Fitting a nanobody to the surface of a bacterial Toprim domain

The site considered here posed a problem of mixed chemistry. Spread over helices, strands and loops, it presented aliphatic side chains and prolines alongside lysine, glutamate, tyrosine and polar backbone groups. A binder had to cover the apolar parts without burying charges or hydrogen-bonding groups that lacked a partner. The target was a Toprim domain-containing protein from Bacilli, possibly one domain of a longer chain, and the binder was a 126-residue nanobody. All structures and outcomes below came from prediction rather than measurement, and real binding may differ.

Target sequence: MKVIVVEGKSDKLRIAPLIAEPVTILCTNGTVSATRLEELLQPYEGQDMIILVDADSSGDKLRKLVKREFPEANHFYIDRRYKEVATTPLRILKDVLITANIQVNKLLIEG

Starting nanobody sequence: QVQLVESGGGLVQPGGSLRLSCAASGSISRLVASGWYRQAPGKQRELVAHIDNYGLTSYADSVKGRFTISRDNAKNTVYLQMNSLKPEDTAVYYCNEERLKDDDNNPGAEILQISWGQGTQVTVSS

This is the structural model for those sequences.
């Protein structure tokens, strides 16, 4: 089962309707410490882990910790102009999920 | 466990209408999205209509303007209103739901689960 890591509940709620396969979704909930990150992610070590977090300074800090502690995790990025996953257009998020090899709902969503 | 039961299928003449219903019962996990799929004999199952938990709808090009997906949250029921039916719409129609379930073993994690109905036959014939 694939594991998707996002920062907050709004990010989770934005991407979940786009996904067409069972996945685990983990939220870091905006706080990022090495100890908390390890507690959250260690149960999923060895699974296909996908990091999709905001394009801001908190997201950058999270990615640095993940790269150090969980180097097998796969990082995917939104364009920095959108800032947050929750405010990224659905079409863009769908393309990112496809690139991450996640099955998505095939209908095109305009807007 | 969520159980999905479709109803409203049947035989209808071209140009006619049908309204499909998909009633959810059982566990009250957080609804994320609902969809209607169809599968004609010898063809792959295709998504024809989708509605997310914000009410945003999407449709396959072959049904745009003719089919409408809607949801009644009080009844835990999703509908597919099918108008101007064509012989090409003949298929078994399946509903599905996507719901988030807490992972009992790992607080802070949620599992996106997908449930399917058993299907209802729609036949459009003279």
């Amino acid at each position: 089962m694939k594991v998707i890591v996002v920062e907050g509940k709004s990010d989770k709620l934005r991407i979940a309707p786009l996904i067409a396969e069972p996945v685990t979704i983990l939220c870091t909930n905006g706080t990022v410490s090495a100890t908390r990150l390890e507690e959250l992610l260690q149960p999923y070590e060895g699974q296909d882990m996908i990091i999709l977090v905001d394009a801001d300074s908190s997201g950058d800090k999270l990615r640095k910790l993940v790269k150090r502690e969980f180097p097998e995790a796969n990082h995917f990025y939104i364009d920095r102009r959108y800032k947050e996953v929750a405010t990224t257009p659905l079409r863009i998020l769908k393309d990112v999920l496809i690139t991450a090899n996640i099955q998505v709902n095939k209908l095109l969503i305009e807007g | 466990q969520v159980q999905l039961v479709e109803s409203g299928g049947g035989l209808v003449q071209p140009g006619g209408s049908l309204r499909l219903s998909c009633a959810a019962s059982g566990s009250i996990s957080r609804l994320v999205a609902s969809g209607w799929y169809r599968q004609a004999p010898g063809k792959q199952r295709e998504l024809v209509a989708h509605i997310d938990n914000y009410g945003l709808t999407s449709y396959a090009d072959s049904v745009k303007g003719r089919f409408t997906i809607s949801r009644d949250n009080a009844k835990n029921t999703v509908y597919l209103q099918m108008n101007s039916l064509k012989p090409e719409d003949t298929a078994v129609y399946y509903c599905n739901e996507e719901r988030l379930k807490d992972d009992d073993n790992n607080p802070g994690a949620e599992i996106l689960q997908i449930s399917w109905g058993q299907g209802t036959q729609v036949t459009v014939s003279s």

Residues were numbered sequentially along each chain, without an antibody numbering scheme. In the starting model, CDR3 ran along the target strand containing V23 and I25 and also reached target Y44. CDR1 and CDR2 gathered around the helix bearing target A16 and P17, while CDR2 and the framework met the target loop around L107. A script chose the mutations, all in the binder. Each variant was built on, and compared with, the best design up to that point, called the working design.

The variant V32W+E110M was predicted to be strongly deleterious. Binder V32 had rested against target A16 and P17, while binder E110 had formed a salt bridge with target K12 and a backbone hydrogen bond with I25. No reliable pose was found for the variant. Tryptophan may have been too bulky against the helix, and methionine could not preserve the salt bridge, but the two effects were not separable.

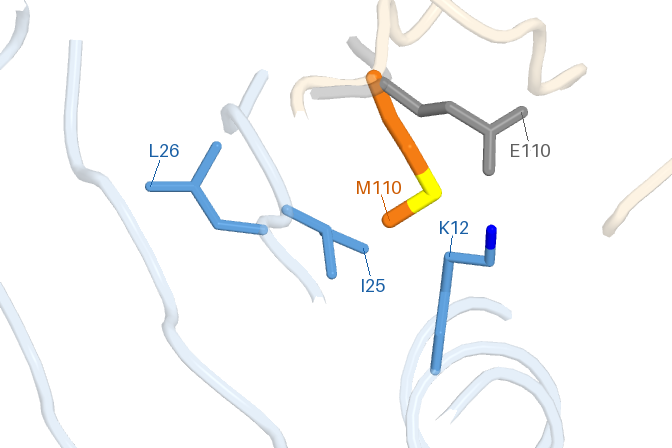
E110M, overlaid on the earlier pose, near target K12, I25 and L26, with the old side chain in gray, the new one in orange and target residues in blue. Here and below, any dashes link polar atoms that lie close in one sampled model; the discussion ignores those that don't recur across predictions.

Y54A ranked better and became the working design. This CDR2 tyrosine had only grazed target L13, and alanine made no persistent contact. The large ring was evidently dispensable, although the contacts did not show why removing it helped.

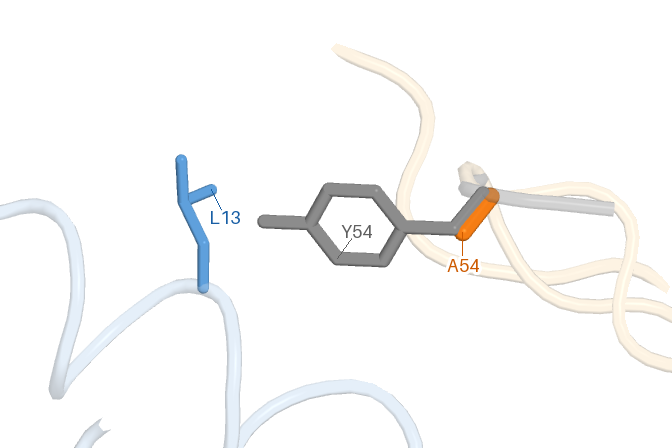
Y54A beside target L13.

S58K+I111D was heavily disfavored by the calculation. Binder S58 in CDR2 had lain against target L107, and I111 in CDR3 had been in marginal contact with target M1, V23 and T24. The variant could not be placed with confidence. Each mutation introduced a charge near apolar side chains, where shedding water is costly, so either could have been responsible.

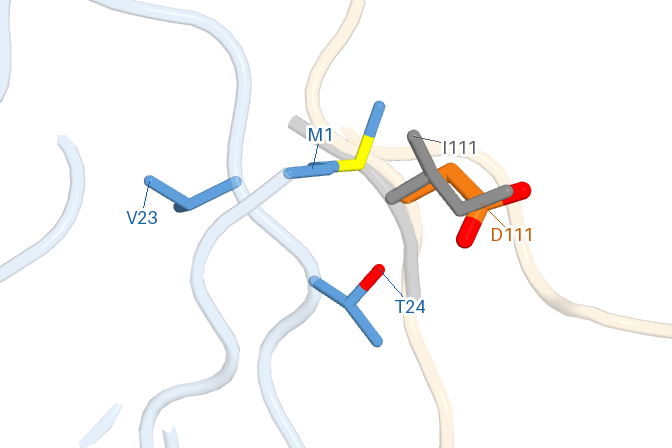
I111D, overlaid on the earlier pose, near target M1, V23 and T24.

S58D alone ranked far worse. Aspartate kept the contact with target L107 and added hydrogen bonds to the backbone of target L108 and I109. Elsewhere, however, binder G108 lost its backbone hydrogen bond with target C27. The new bonds may not have repaid the cost of bringing a carboxylate against a leucine-rich loop.

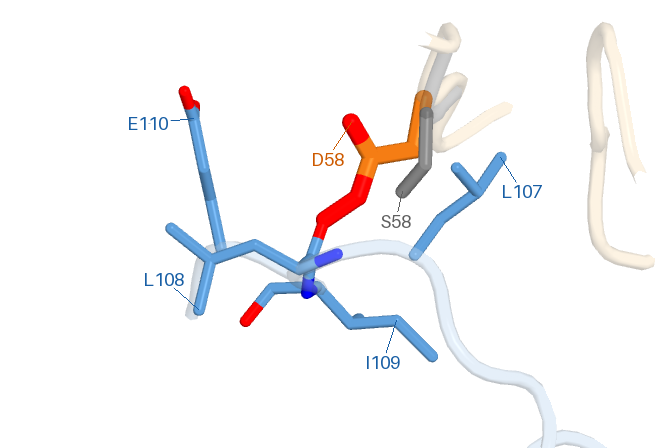
S58D with target L107, L108, I109 and E110.

S58D+L112A also fell far below the working design. Besides S58 at target L107, it altered CDR3 residue L112, whose side chain had nestled against target I19 and V23 while its backbone bonded to V23. No dependable complex emerged. Alanine would remove most of that apolar contact, but S58D was damaging enough by itself that the share of L112A remained unknown.

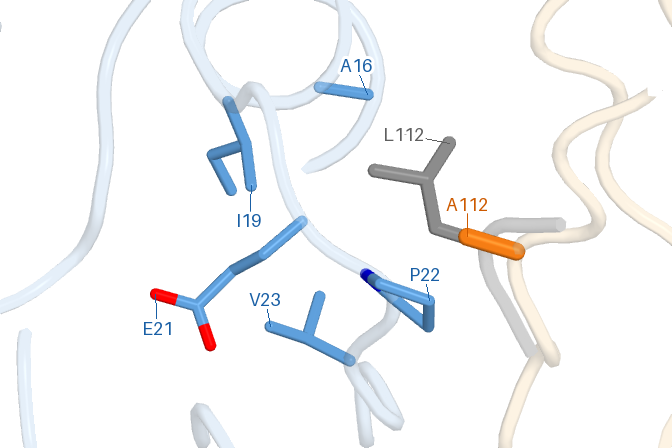
L112A, overlaid on the earlier pose, among target A16, I19, E21, P22 and V23.

For N106D+L112Y, the predicted effect was severely deleterious. Binder N106 in CDR3 had leaned on target Y44, and L112 had occupied its place beside I19 and V23. The binding mode became uncertain, leaving no new contacts to interpret. A charge against the aromatic ring and an oversized replacement for leucine were both plausible causes.

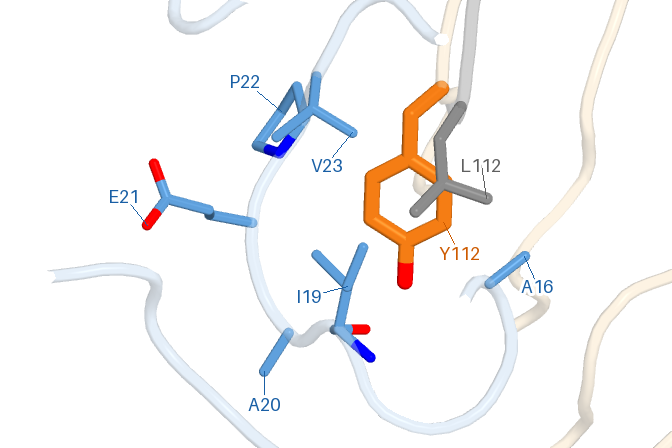
L112Y, overlaid on the earlier pose, near target A16, I19 and the stretch from A20 to V23.

G108R+I114V, both in CDR3, ranked worse. Arginine retained the backbone bond that glycine had made with target C27, added a hydrogen bond to the backbone of T28 and touched L40, but it also came close to the like charge of target R36. At binder position 114, contact shifted from target A20 and E21 to E21 and P22, and framework L47 gained contact with target N105. Repulsion between the arginines may have outweighed these additions, though a cost from the smaller valine could not be excluded.

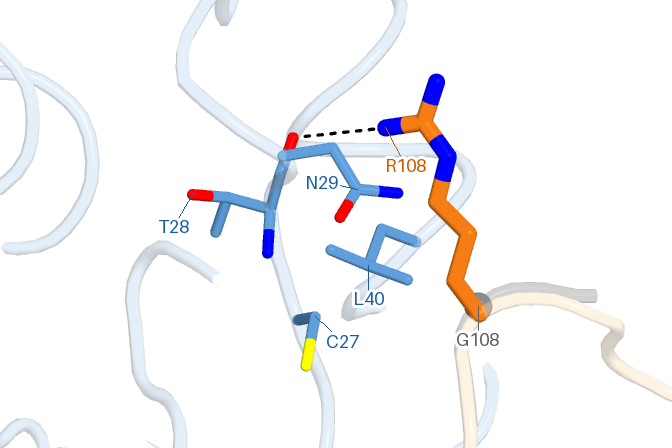
G108R with target C27, T28, N29 and L40.

L31F was predicted to be beneficial and was carried forward. Neither leucine nor phenylalanine at this CDR1 position made lasting contact with the target. Any explanation therefore had to be indirect, such as the ring steadying the loop that carried binder V32 and A33.

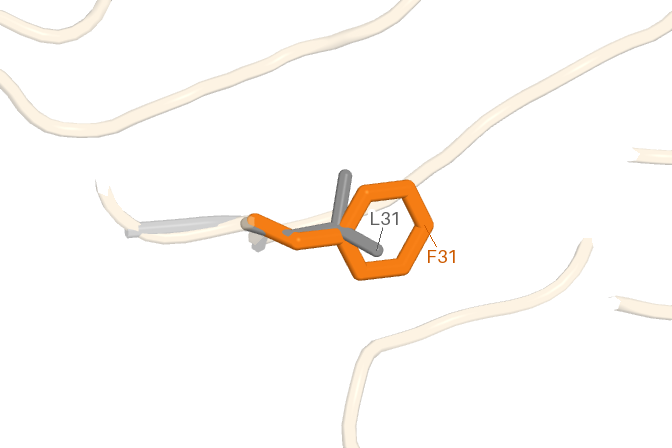
L31F, with no target residue close enough to be drawn.

N106D+I114V was strongly disfavored. Binder N106 had contacted target P43 and Y44 and hydrogen-bonded to the tyrosine, while I114 had lain over target A20 and E21. The calculation gave no trustworthy pose. Since I114V had been compatible with a defined complex when paired with G108R, and neither N106D variant had yielded one, suspicion fell on the aspartate, although it was not tested alone.

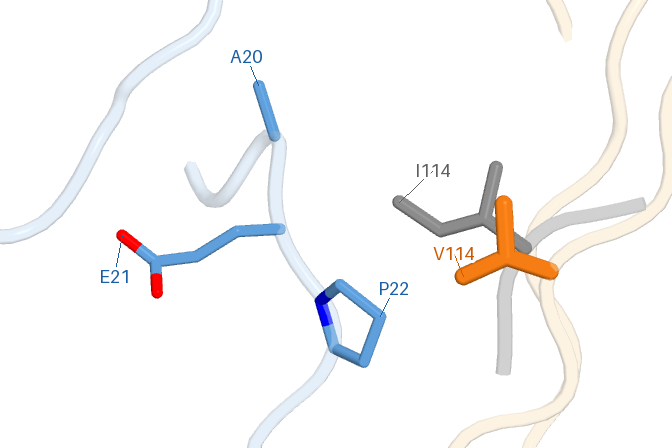
I114V, overlaid on the earlier pose, beside target A20, E21 and P22.

N53L+N105G was favored by the calculation, and both mutations entered the working design. In CDR2, N53 had merely brushed target L13 and P17, whereas leucine settled against both. Binder position 105 in CDR3 had no consistent target contact before or after. Matching an apolar side chain to an apolar helix face was the more visible explanation, but glycine may also have eased the CDR3 conformation.

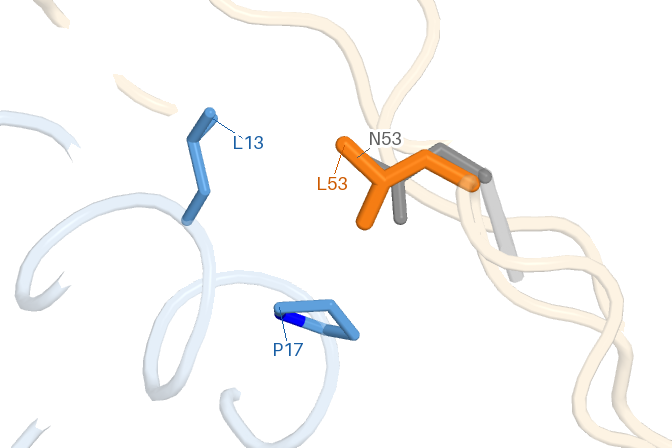
N53L against target L13 and P17.

S58D, applied to this updated working design, ranked worse. Like serine, aspartate touched target L107, this time without the additional backbone hydrogen bonds. The penalty was smaller than before but ran in the same direction, consistent with a carboxylate being poorly suited to this loop.

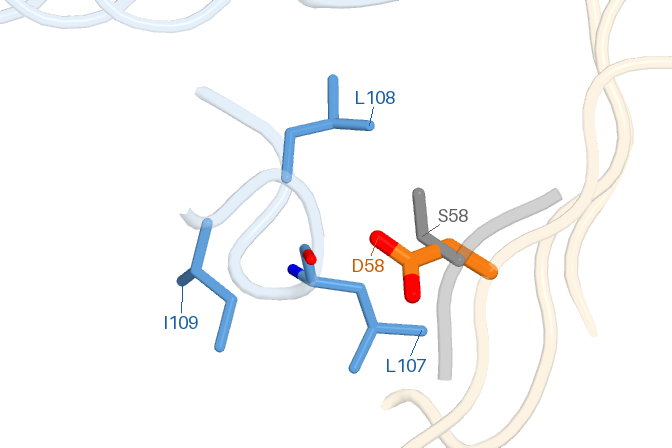
S58D near target L107, L108 and I109.

E98S+N106H, both in CDR3, was predicted to be beneficial and was retained. Binder E98 had skirted target A16, P17, I19, A20 and N105, and serine withdrew from these contacts. At binder position 106, the hydrogen bond from asparagine to target Y44 gave way to histidine lying against P43 and Y44. Binder L53 meanwhile lost contact with target L13. Removing a charge from mostly apolar surroundings and setting a ring against proline and tyrosine were both reasonable sources of the gain, and neither was isolated.

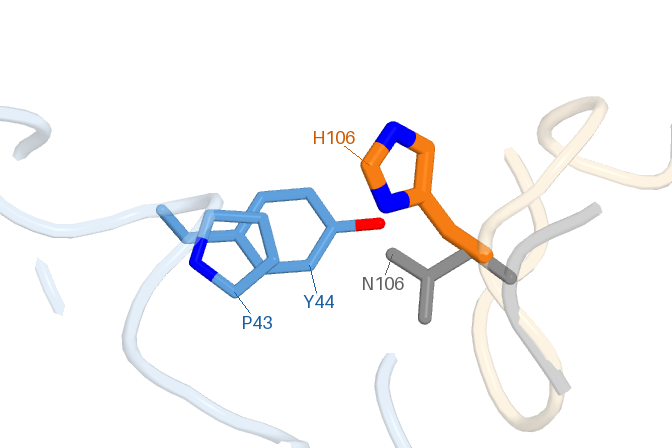
N106H against target P43 and Y44.

R30T+L112H was disfavored. In CDR1, threonine removed the close approach of binder R30 to the like-charged target K12 and made no stable contact itself. Histidine kept the contacts of L112 with target I19 and V23, including the backbone bond, and added contact with A16 and hydrogen bonds to the backbone of A16 and E21. Binder E110 gained packing against target K12, while I114 lost contact with P22. Because relieving a repulsion would ordinarily help, the polar ring in a hydrophobic niche seemed the likelier liability, though this remained an inference.

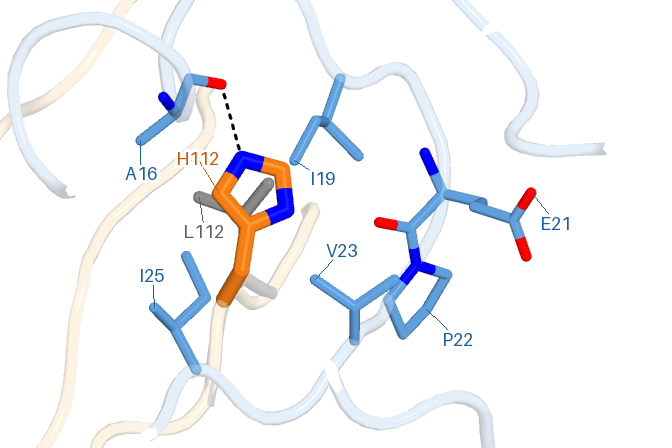
L112H among target A16, I19, E21, P22, V23 and I25.

I111D+L112T ranked far worse. Aspartate exchanged the contact of I111 with target M1 for a hydrogen bond to T24. Threonine preserved the backbone pairing with target V23 and bonded to the backbone of E21 and V23, but gave up leucine's packing against I19 and V23. Binder E110 again gained packing against target K12. Polar bonds had thus replaced apolar contact at adjacent positions, apparently a poor trade along this strand.

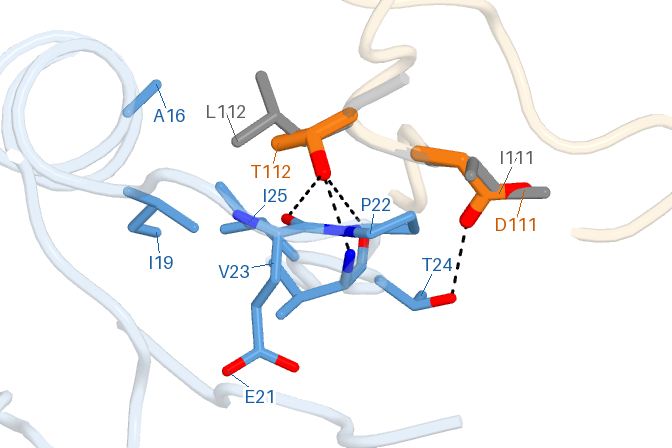
L112T+I111D beside target A16, I19 and the stretch from E21 to I25.

S58N was predicted to be neutral, and serine was kept. Asparagine contacted target L107 just as serine had. Since asparagine is close to aspartate in size and shape, the comparison suggested that charge, rather than bulk, underlay the penalty for S58D.

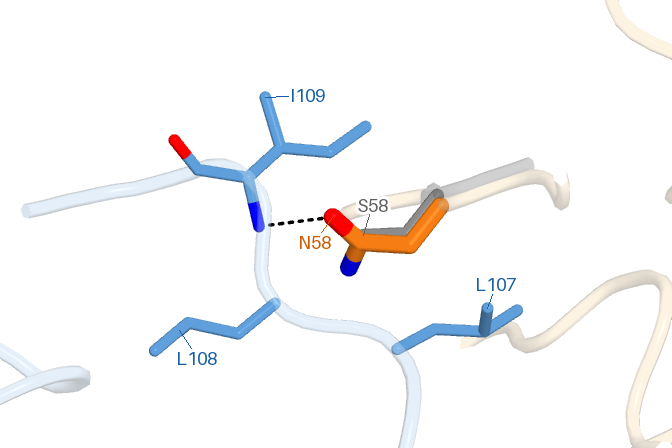
S58N near target L107, L108 and I109.

H50A+L112R was predicted to be strongly deleterious. Binder H50 in CDR2 had hydrogen-bonded to target N105, and L112 had filled the niche by target I19 and V23. No convincing pose remained. Alanine could not supply the histidine's bond, and arginine would bring a long, charged side chain into apolar surroundings, so both may have contributed.

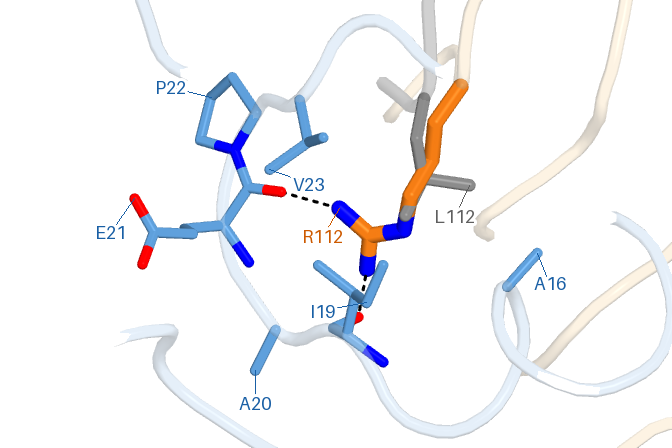
L112R, overlaid on the earlier pose, near target A16, I19 and the stretch from A20 to V23.

The best design overall carried L31F+N53L+Y54A+E98S+N105G+N106H. It ranked far better than the starting nanobody, and its interface was predicted with confidence.

Final nanobody sequence: QVQLVESGGGLVQPGGSLRLSCAASGSISRFVASGWYRQAPGKQRELVAHIDLAGLTSYADSVKGRFTISRDNAKNTVYLQMNSLKPEDTAVYYCNESRLKDDDGHPGAEILQISWGQGTQVTVSS

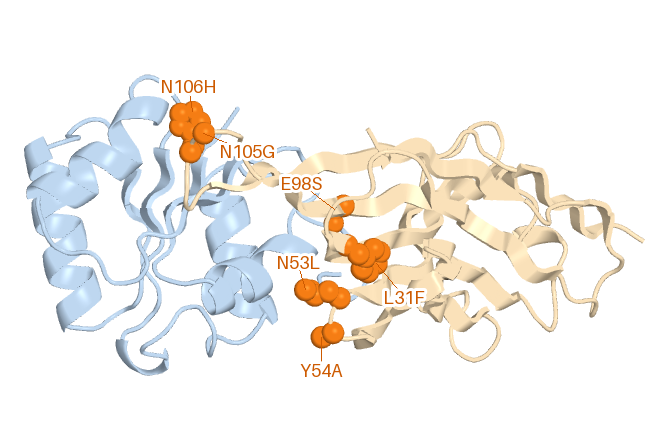
The whole final complex, with the target in pale blue, the binder in pale orange and side chains that differ from the start as orange spheres.

Taken together, the predictions favored a CDR3 that paired with the target strand, with binder G108, E110 and L112 bonding to the backbone of target C27, I25 and V23, respectively. The preferred side chains along it were glutamate at 110 for target K12 and aliphatic residues at 111, 112 and 114 for target M1, the I19 and V23 niche, and E21 and P22. Every variant that replaced L112 ranked lower, although each also carried another mutation. Around this core, the favored design covered target P17 with binder V32, A33, D52 and L53, set H106 against target P43 and Y44, and kept the hydrogen bonds from H50 to target N105 and from D103 to Y44. Target L107 was met by binder L47 and a small, uncharged residue at 58, either serine or asparagine. Small residues at binder positions 54, 98 and 105 and phenylalanine at 31 accompanied the gains without steady target contact.

The calculations argued most directly against aspartate at binder position 58 and, on the evidence of paired mutations, against aspartate at 106 or 111, arginine at 108 and polar replacements for L112. Extra hydrogen bonds did not rescue variants that brought charge to apolar surface or gave up hydrophobic packing.